Designing a minibinder for an archaeal DUF192 protein

How can a small protein grip a surface that offers few greasy side chains? This site on an archaeal DUF192 domain-containing protein mixes polar and charged groups with tyrosine rings and exposed backbone. A binder must fit these shapes while replacing the hydrogen bonds they would otherwise make with water.

Target sequence: MAIRAPNGTERTTVRVAVADTQAERYEGLSGTAPLDDGEGLLFVHDRESTHAYVMRGMQYPLDIVFVADNGTVTRIHHASLPPAGAGGGDLTRYRGYGRFVLEVPRGYTNRTGVAPGDQVRVPERYR

Starting binder sequence: SPYNFKTVEEAGNFLKDLFKELIKTKDMEKFEEKIKELAANPKNAKLLKEVMEKYFDPGMYFEPDLTDEQHKLLVKVIKVLDEVLKEVDKANQ

Co-folded model of the target and the binder:
């Protein structure tokens, strides 16, 4: 899954697993071993909207990338692990507008130059 | 049970009570049977879908302060709800 600057310069290509059911989106990367650079989880929602994400059960920090239906990166959060013992209503909510959300290792967007306004080529089979 | 939920909050509270019982008994078959009974009423099925949208989006929470094992059990509950509600929609076409 390629990500390009507005001028067409390729930032990176990310190999993604997909979370497109409510159970898969709820579970996310909770309890998993750390992703390597160039790996990600693509969350697919039915609708473009404001969505909120939390770091529930995460063992490593993430960059959370919100992507509009047209592929535009709308927002990037550099998410931290929650404080020990934090749960439910105490978790930080990382909000953004989009239809897709891409989770990658924290710092990956800085290391590759991915920024708001960039274009994510989401494969047609996930639309 | 001939429950006739009037609100998403009522349906959600009932589902929370079923989940608490599931935590104690670990009986997923009994849980699934109860969900099928509730969803046989189309109004309840509609409200249960709204509960799923309200509480199971990644940034929302169904219950505060669940353990990691309880979150894993909740993932199984979400799968059962999705399957049952899809079957009910199919039967009503």
């Amino acid at each position: 899954m390629a990500i390009r600057a507005p001028n067409g310069t390729e930032r990176t290509t990310v190999r993604v697993a997909v979370a497109d059911t409510q159970a898969e989106r709820y579970e996310g990367l909770s309890g998993t071993a750390p992703l390597d650079d160039g790996e990600g989880l693509l969350f697919v929602h039915d609708r473009e909207s404001t969505h909120a994400y939390v770091m529930r059960g995460m063992q490593y920090p993430l960059d959370i990338v919100f992507v509009a239906d047209n592929g535009t990166v709308t927002r990037i959060h550099h998410a931290s692990l929650p404080p020990a013992g934090a749960g439910g209503g105490d978790l930080t909510r990382y909000r953004g507008y989009g239809r897709f959300v891409l989770e990658v290792p924290r710092g990956y967007t800085n290391r590759t130059g991915v920024a708001p306004g960039d274009q994510v080529r989401v494969p047609e089979r996930y639309r | 049970s001939p429950y006739n939920f009037k609100t998403v909050e009522e349906a959600g509270n009932f589902l929370k009570d079923l989940f608490k019982e599931l935590i104690k008994t670990k009986d997923m078959e009994k849980f699934e049977e109860k969900i099928k009974e509730l969803a046989a009423n189309p109004k309840n099925a509609k409200l249960l879908k709204e509960v799923m949208e309200k509480y199971f989006d990644p940034g929302m929470y169904f219950e505060p302060d669940l353990t990691d094992e309880q979150h894993k059990l909740l993932v199984k509950v979400i799968k059962v709800l999705d399957e049952v509600l899809k079957e009910v929609d199919k039967a009503n076409q």

The 93-residue binder sets helices 3 and 4 against the target helix bearing Q22, A23 and Y26, while the loop between them reaches target A52, R56 and G88. Each design makes one or two swaps in the parent, the best binder so far. Plausible as they may seem, all structures and binding effects here are predictions, not measurements.

1. Q: Binder F56 grazes target Q22 and Y26, and binder Y61 rests on target G88 and G89. What do F56K and Y61W do together? A: The calculation strongly disfavors the pair and finds no reliable bound arrangement. A charge replacing the phenyl ring could disturb helix 3, or tryptophan could be too bulky for the loop, but the two effects cannot be separated.

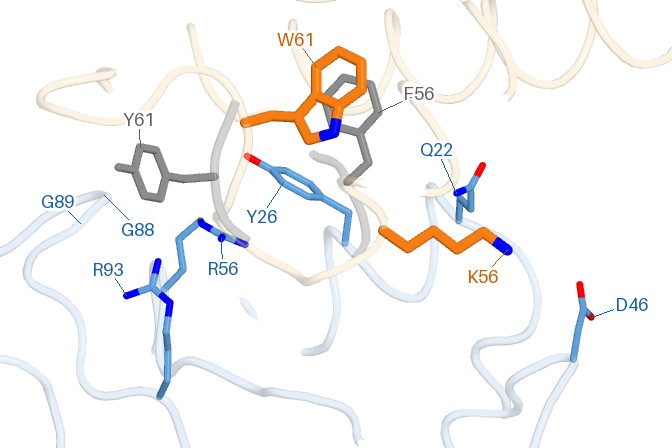
F56K and Y61W, overlaid on the parent's pose near target Q22, Y26, G88 and G89, with old side chains gray, new ones orange and target residues blue. Dashes in these pictures mark polar contacts in a single prediction; some don't hold up in repeat predictions, and the text doesn't count them.

2. Q: Binder E63 lies in the loop without a lasting target contact. How does E63P fare? A: It is expected to reduce affinity. Proline makes no stable contact either, and binder E53 now sits near target D46, pairing two negative charges. Proline's restricted backbone may bend the loop into a less suitable shape.

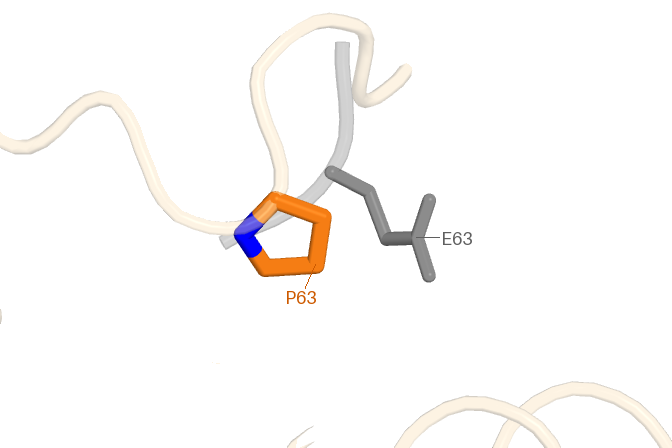
E63P, with no target residue near enough to draw.

3. Q: Binder F56 skims target Q22 and Y26, while the backbone of binder G59 hydrogen-bonds to target R93 and the backbone of target A52. What follows from F56L with G59Y? A: A large loss of affinity is expected, and the binder can no longer be placed with confidence. Glycine probably permits a close approach to the target strand that tyrosine would obstruct, though F56L may share the blame.

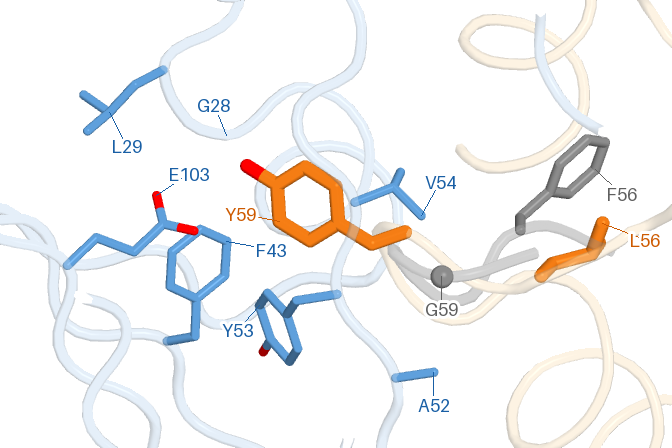
G59Y and F56L, with target residues including F43, A52, Y53 and V54.

4. Q: Binder D65, in the loop, brushes target G87 and G88. What does reversing its charge with D65K do? A: Predicted affinity is essentially unchanged, and the parent stays. Lysine lies against target G87 and hydrogen-bonds to the backbone of target G85, while binder M60 meets target Y26. Binder E53 also approaches the like-charged target D46, which may offset these gains.

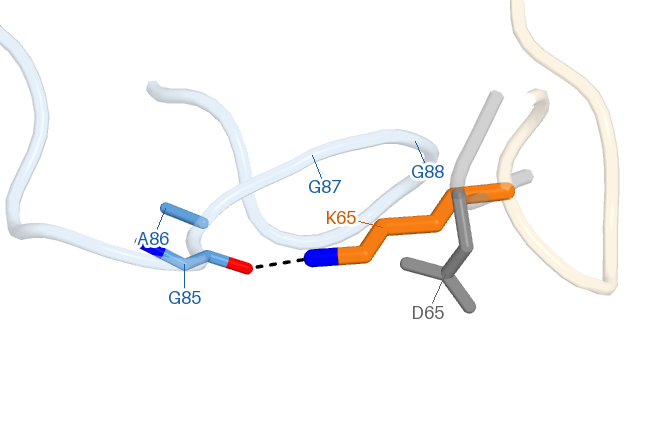
D65K beside target G85, A86, G87 and G88.

5. Q: Binder D82, on helix 4, has no persistent contact with the target. What happens when D82E lengthens it by one carbon? A: The swap is expected to enhance affinity greatly, and this design becomes the parent. Glutamate leans on target Q22 and hydrogen-bonds to the backbone of target Q22 and A23. Backbone NH groups at the start of a helix lack partners within it, and the extra reach probably lets the carboxylate cap them.

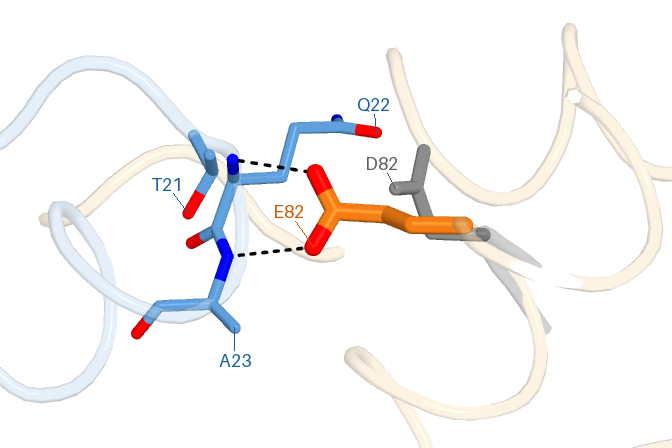
D82E beside target T21, Q22 and A23.

6. Q: Binder L74, on helix 4, sits against target Y26. What is the effect of L74A? A: It is heavily disfavored by the calculation. Alanine still touches that ring, and binder H71 now presses on it too, but binder P58 and M60 lose their backbone hydrogen bonds to target R56, and binder Y61 leaves target G89. Leucine may act as a spacer that keeps helix and loop correctly seated.

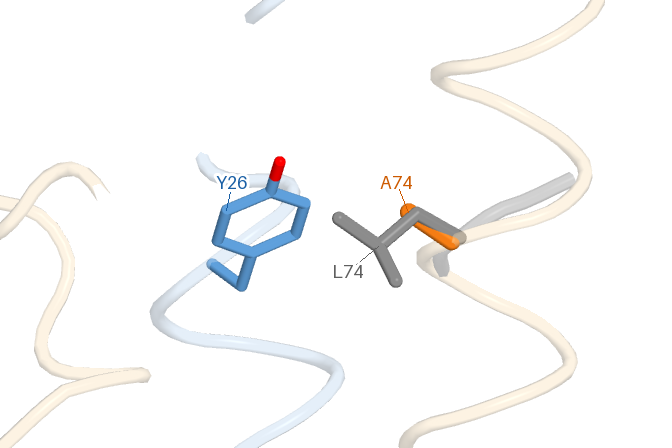
L74A next to target Y26.

7. Q: Binder K79, also on helix 4, lies against target A23. Does K79H change anything? A: The calculation is indifferent, so lysine is kept. Histidine only grazes target A23, while binder E82 adds a contact with target T21. These small shifts may balance out.

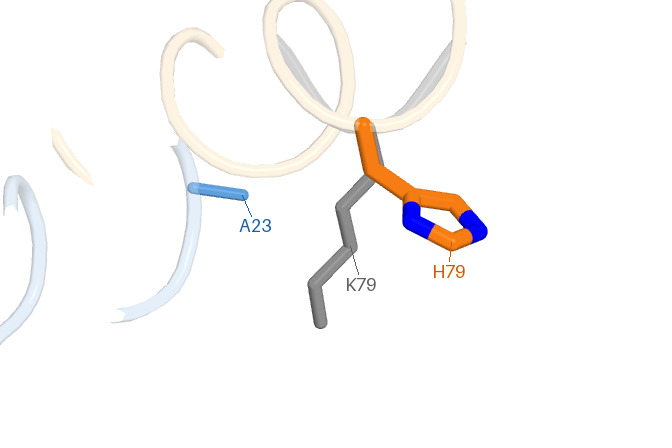
K79H next to target A23.

8. Q: Binder P58 nestles against target R25 and Y53, its backbone hydrogen-bonded to target R56. Binder H71 hydrogen-bonds to target Y26 and touches target R56. How does P58V with H71K fare? A: Affinity is expected to fall sharply, and no trustworthy binding pose emerges. Losing proline's rigidity in the loop, or trading a ring on helix 4 for a positive charge near arginine, could each be responsible.

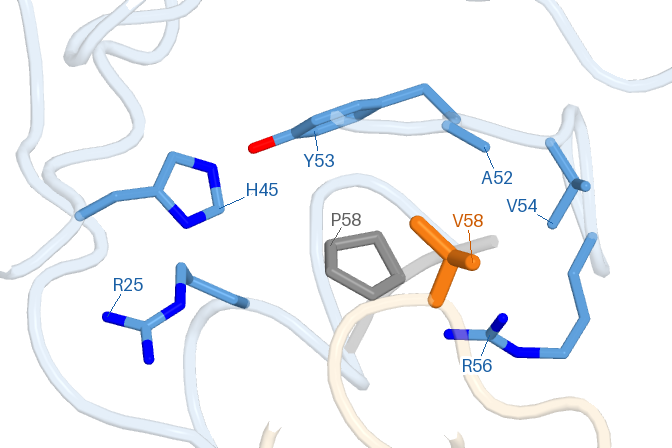
P58V among target R25, H45, Y53 and R56.

9. Q: Binder G59 makes backbone hydrogen bonds to target A52 and R93, and binder Y61 covers target G88, G89 and R93. What comes of G59L with Y61Q? A: This design is strongly disfavored. Neither new residue holds on to the target, binder P58 leaves target Y53, and both of the loop's hydrogen bonds to target R56 vanish. A side chain at binder position 59 plausibly pries the loop away, although this pair alone cannot show that.

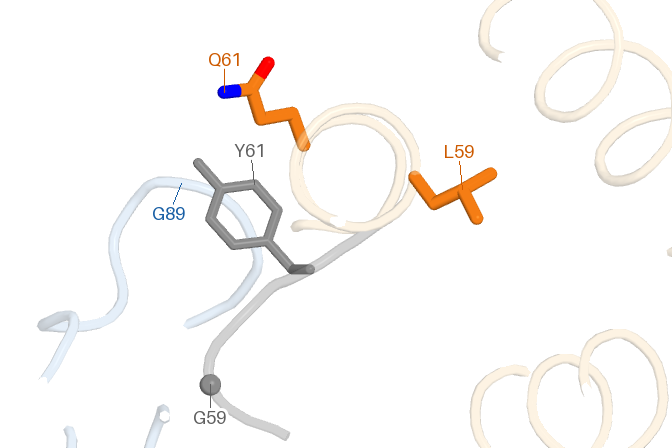
G59L and Y61Q near target G89, with the parent overlaid on the new pose.

10. Q: Binder K79 contacts target A23. What does an aromatic ring do there, in K79F? A: The swap is expected to reduce affinity severely. Phenylalanine hardly reaches the alanine, binder M60 loses its hydrogen bond to target R56, and binder Y61 slips off target G88. Since histidine is tolerated, this position may prefer a polar side chain, but the local contacts do not explain the distant losses.

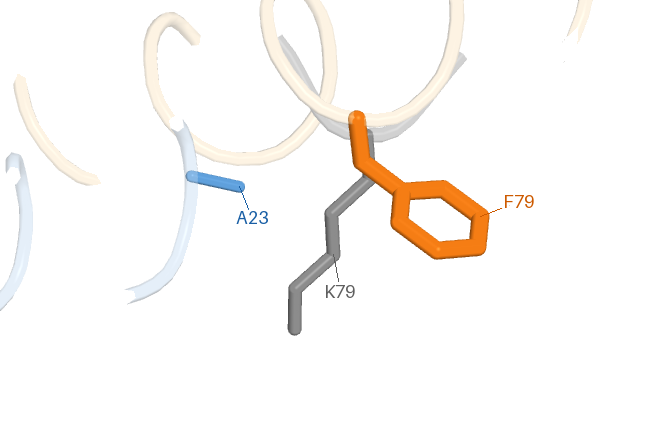
K79F next to target A23.

11. Q: Binder L74 presses its branched side chain on target Y26. How does the unbranched L74M compare? A: The calculation disfavors it by a wide margin. Methionine keeps the contact, and binder Y61 gains contacts with target V54 and R56. However, binder H71 trades its hydrogen bond to target Y26 for simple packing, and binder P58 and M60 lose theirs to target R56. Together with L74A, this suggests that leucine's particular shape matters.

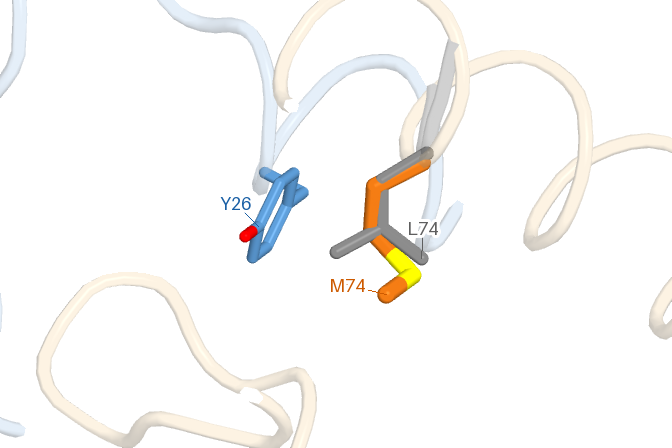
L74M next to target Y26.

12. Q: Binder M60 hydrogen-bonds through its backbone to target R56, while binder H71 touches that arginine and hydrogen-bonds to target Y26. What do M60G and H71F bring? A: The pair is favored by the calculation and joins D82E in a new parent. Glycine keeps the backbone bond, and phenylalanine spreads over target Y26, E27, S30 and R56. Binder F56 settles onto target Q22 and Y26, and binder P58 reaches target H45, though binder V75 leaves target Y26. Broader packing seems to outweigh histidine's lost hydrogen bond, but neither swap can be credited alone.

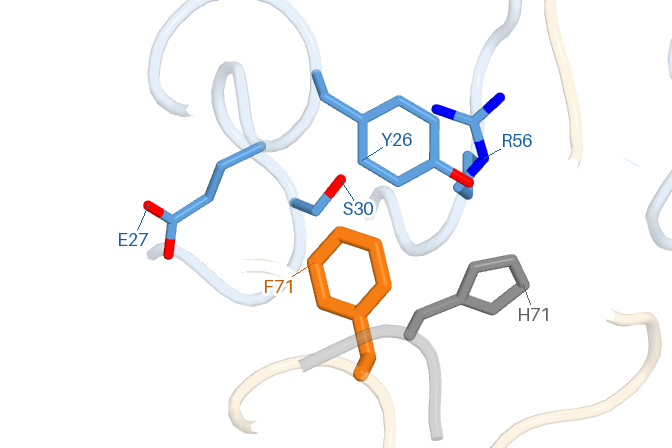
H71F among target Y26, E27, S30 and R56.

13. Q: Binder D57, at the start of the loop, only brushes target Q22 and Y26. What happens with D57G? A: Expected affinity drops steeply. Glycine makes only glancing contacts, binder F56 exchanges packing on target Q22 for a backbone hydrogen bond, and binder P58 gains a backbone bond with target V54. These contacts do not account for the drop. Aspartate may help set the loop's shape, which glycine would loosen.

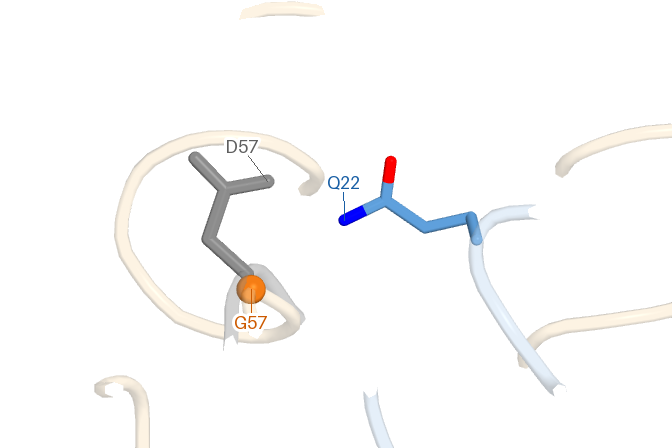
D57G near target Q22.

14. Q: Binder Y61 lies on target G88 and G89, while binder E63 has no regular target partner. How does Y61Q with E63P fare? A: The combination is expected to reduce affinity. Glutamine merely skims target G89 and R93, proline grazes target Y26, and binder P58 loses target H45. Proline is the likelier cause, since it is also disfavored alone in design 2.

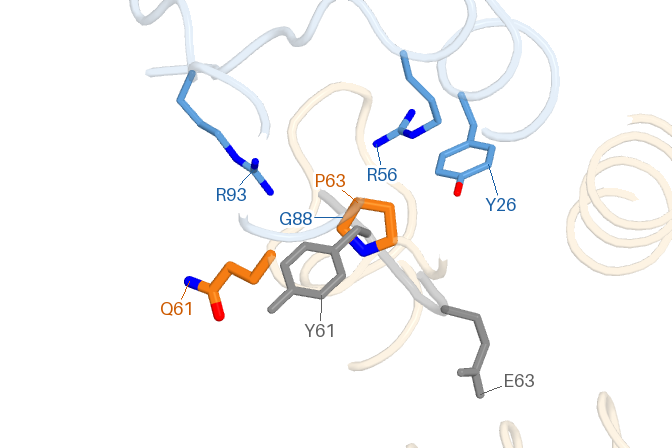
Y61Q and E63P near target Y26, R56, G88 and R93, with the parent overlaid on the new pose.

15. Q: What does Y61Q do alone, replacing the binder ring that rests on target G88 and G89? A: It is neither favored nor disfavored, and the parent keeps tyrosine. Glutamine covers both glycines and hydrogen-bonds to the backbone of target G89, so an amide can apparently stand in for the ring. This points toward G59L and E63P as the main liabilities in designs 9 and 14.

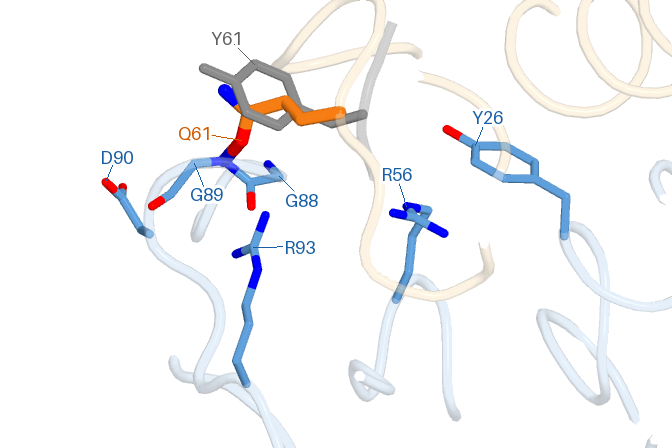
Y61Q with target R56, G88, G89, D90 and R93.

16. Q: Binder P64 has no lasting target contact, and binder Y61 lies over target G88 and G89. What if P64S accompanies Y61Q? A: Computed affinity stays about level, and neither swap is carried forward. Glutamine behaves as it does alone, and serine lightly touches target G88. The loop does not appear to depend on this proline.

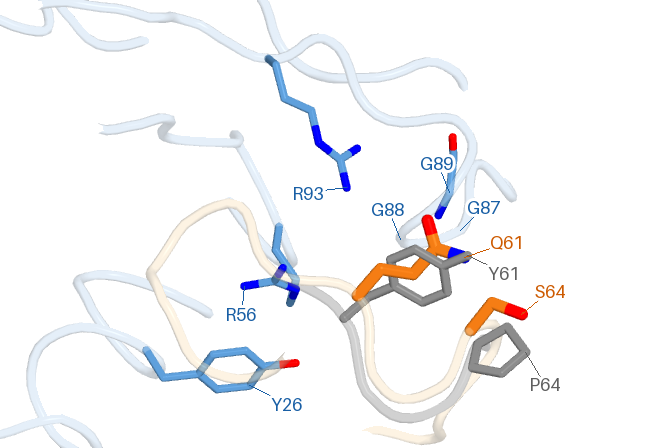
Y61Q and P64S with target G87, G88, G89 and R93.

17. Q: In the present parent, binder D65 makes no consistent target contact. How does D65K fare here? A: The calculation disfavors it. Lysine again rests on target G87, but lacks the hydrogen bond to target G85 seen in design 4, where the swap is neutral. The intervening swaps may have repositioned the loop, leaving less to compensate for the change of charge.

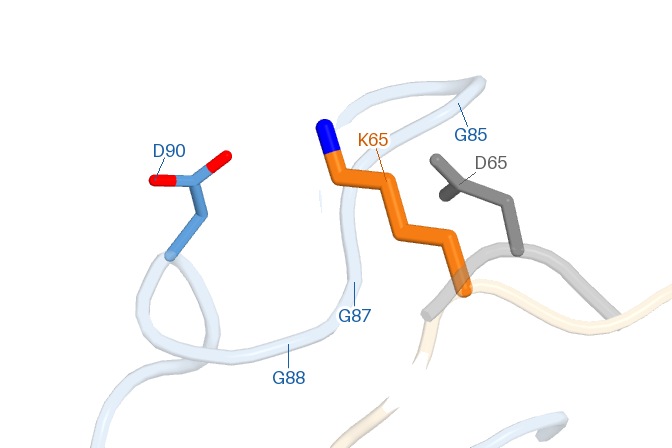
D65K with target G85, G87, G88 and D90.

The best binder overall is design 12, which carries M60G, H71F and D82E. It is strongly favored over the start, and its interface is predicted with confidence.

Final sequence: SPYNFKTVEEAGNFLKDLFKELIKTKDMEKFEEKIKELAANPKNAKLLKEVMEKYFDPGGYFEPDLTDEQFKLLVKVIKVLEEVLKEVDKANQ

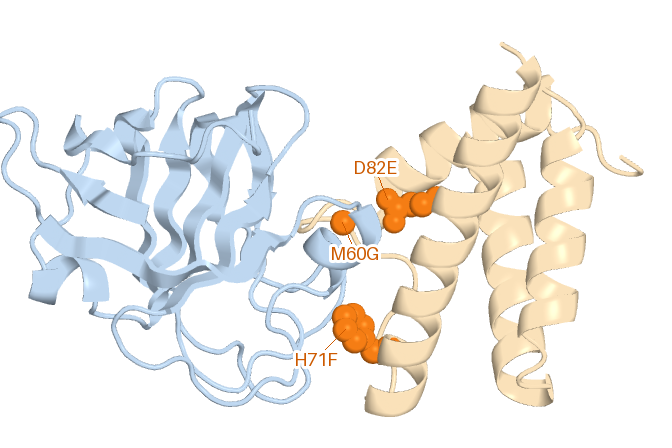
The final complex, with the target pale blue, the binder pale orange and the swaps M60G, H71F and D82E marked by orange spheres.

What does this target want from a binder? On helix 4, the predictions favor glutamate at position 82, long enough to reach the backbone of target Q22 and A23. They also favor nonpolar packing around target Y26 from binder F56, L74, I78 and F71, the last tested only alongside G60. Position 74 calls for leucine over alanine or methionine, and position 79 accepts lysine or histidine but not phenylalanine.

In the binder's loop, the predictions favor keeping the backbone of P58, G59 and G60 hydrogen-bonded to target A52, R56 and R93. Position 61 can meet the target's glycines with tyrosine or glutamine. Swaps to avoid are glycine at 57, proline at 63, lysine at 65 in the final setting, and probably any bulky side chain at 59. Loop residues that scarcely touch the target can still matter to predicted affinity, most likely by positioning those that do.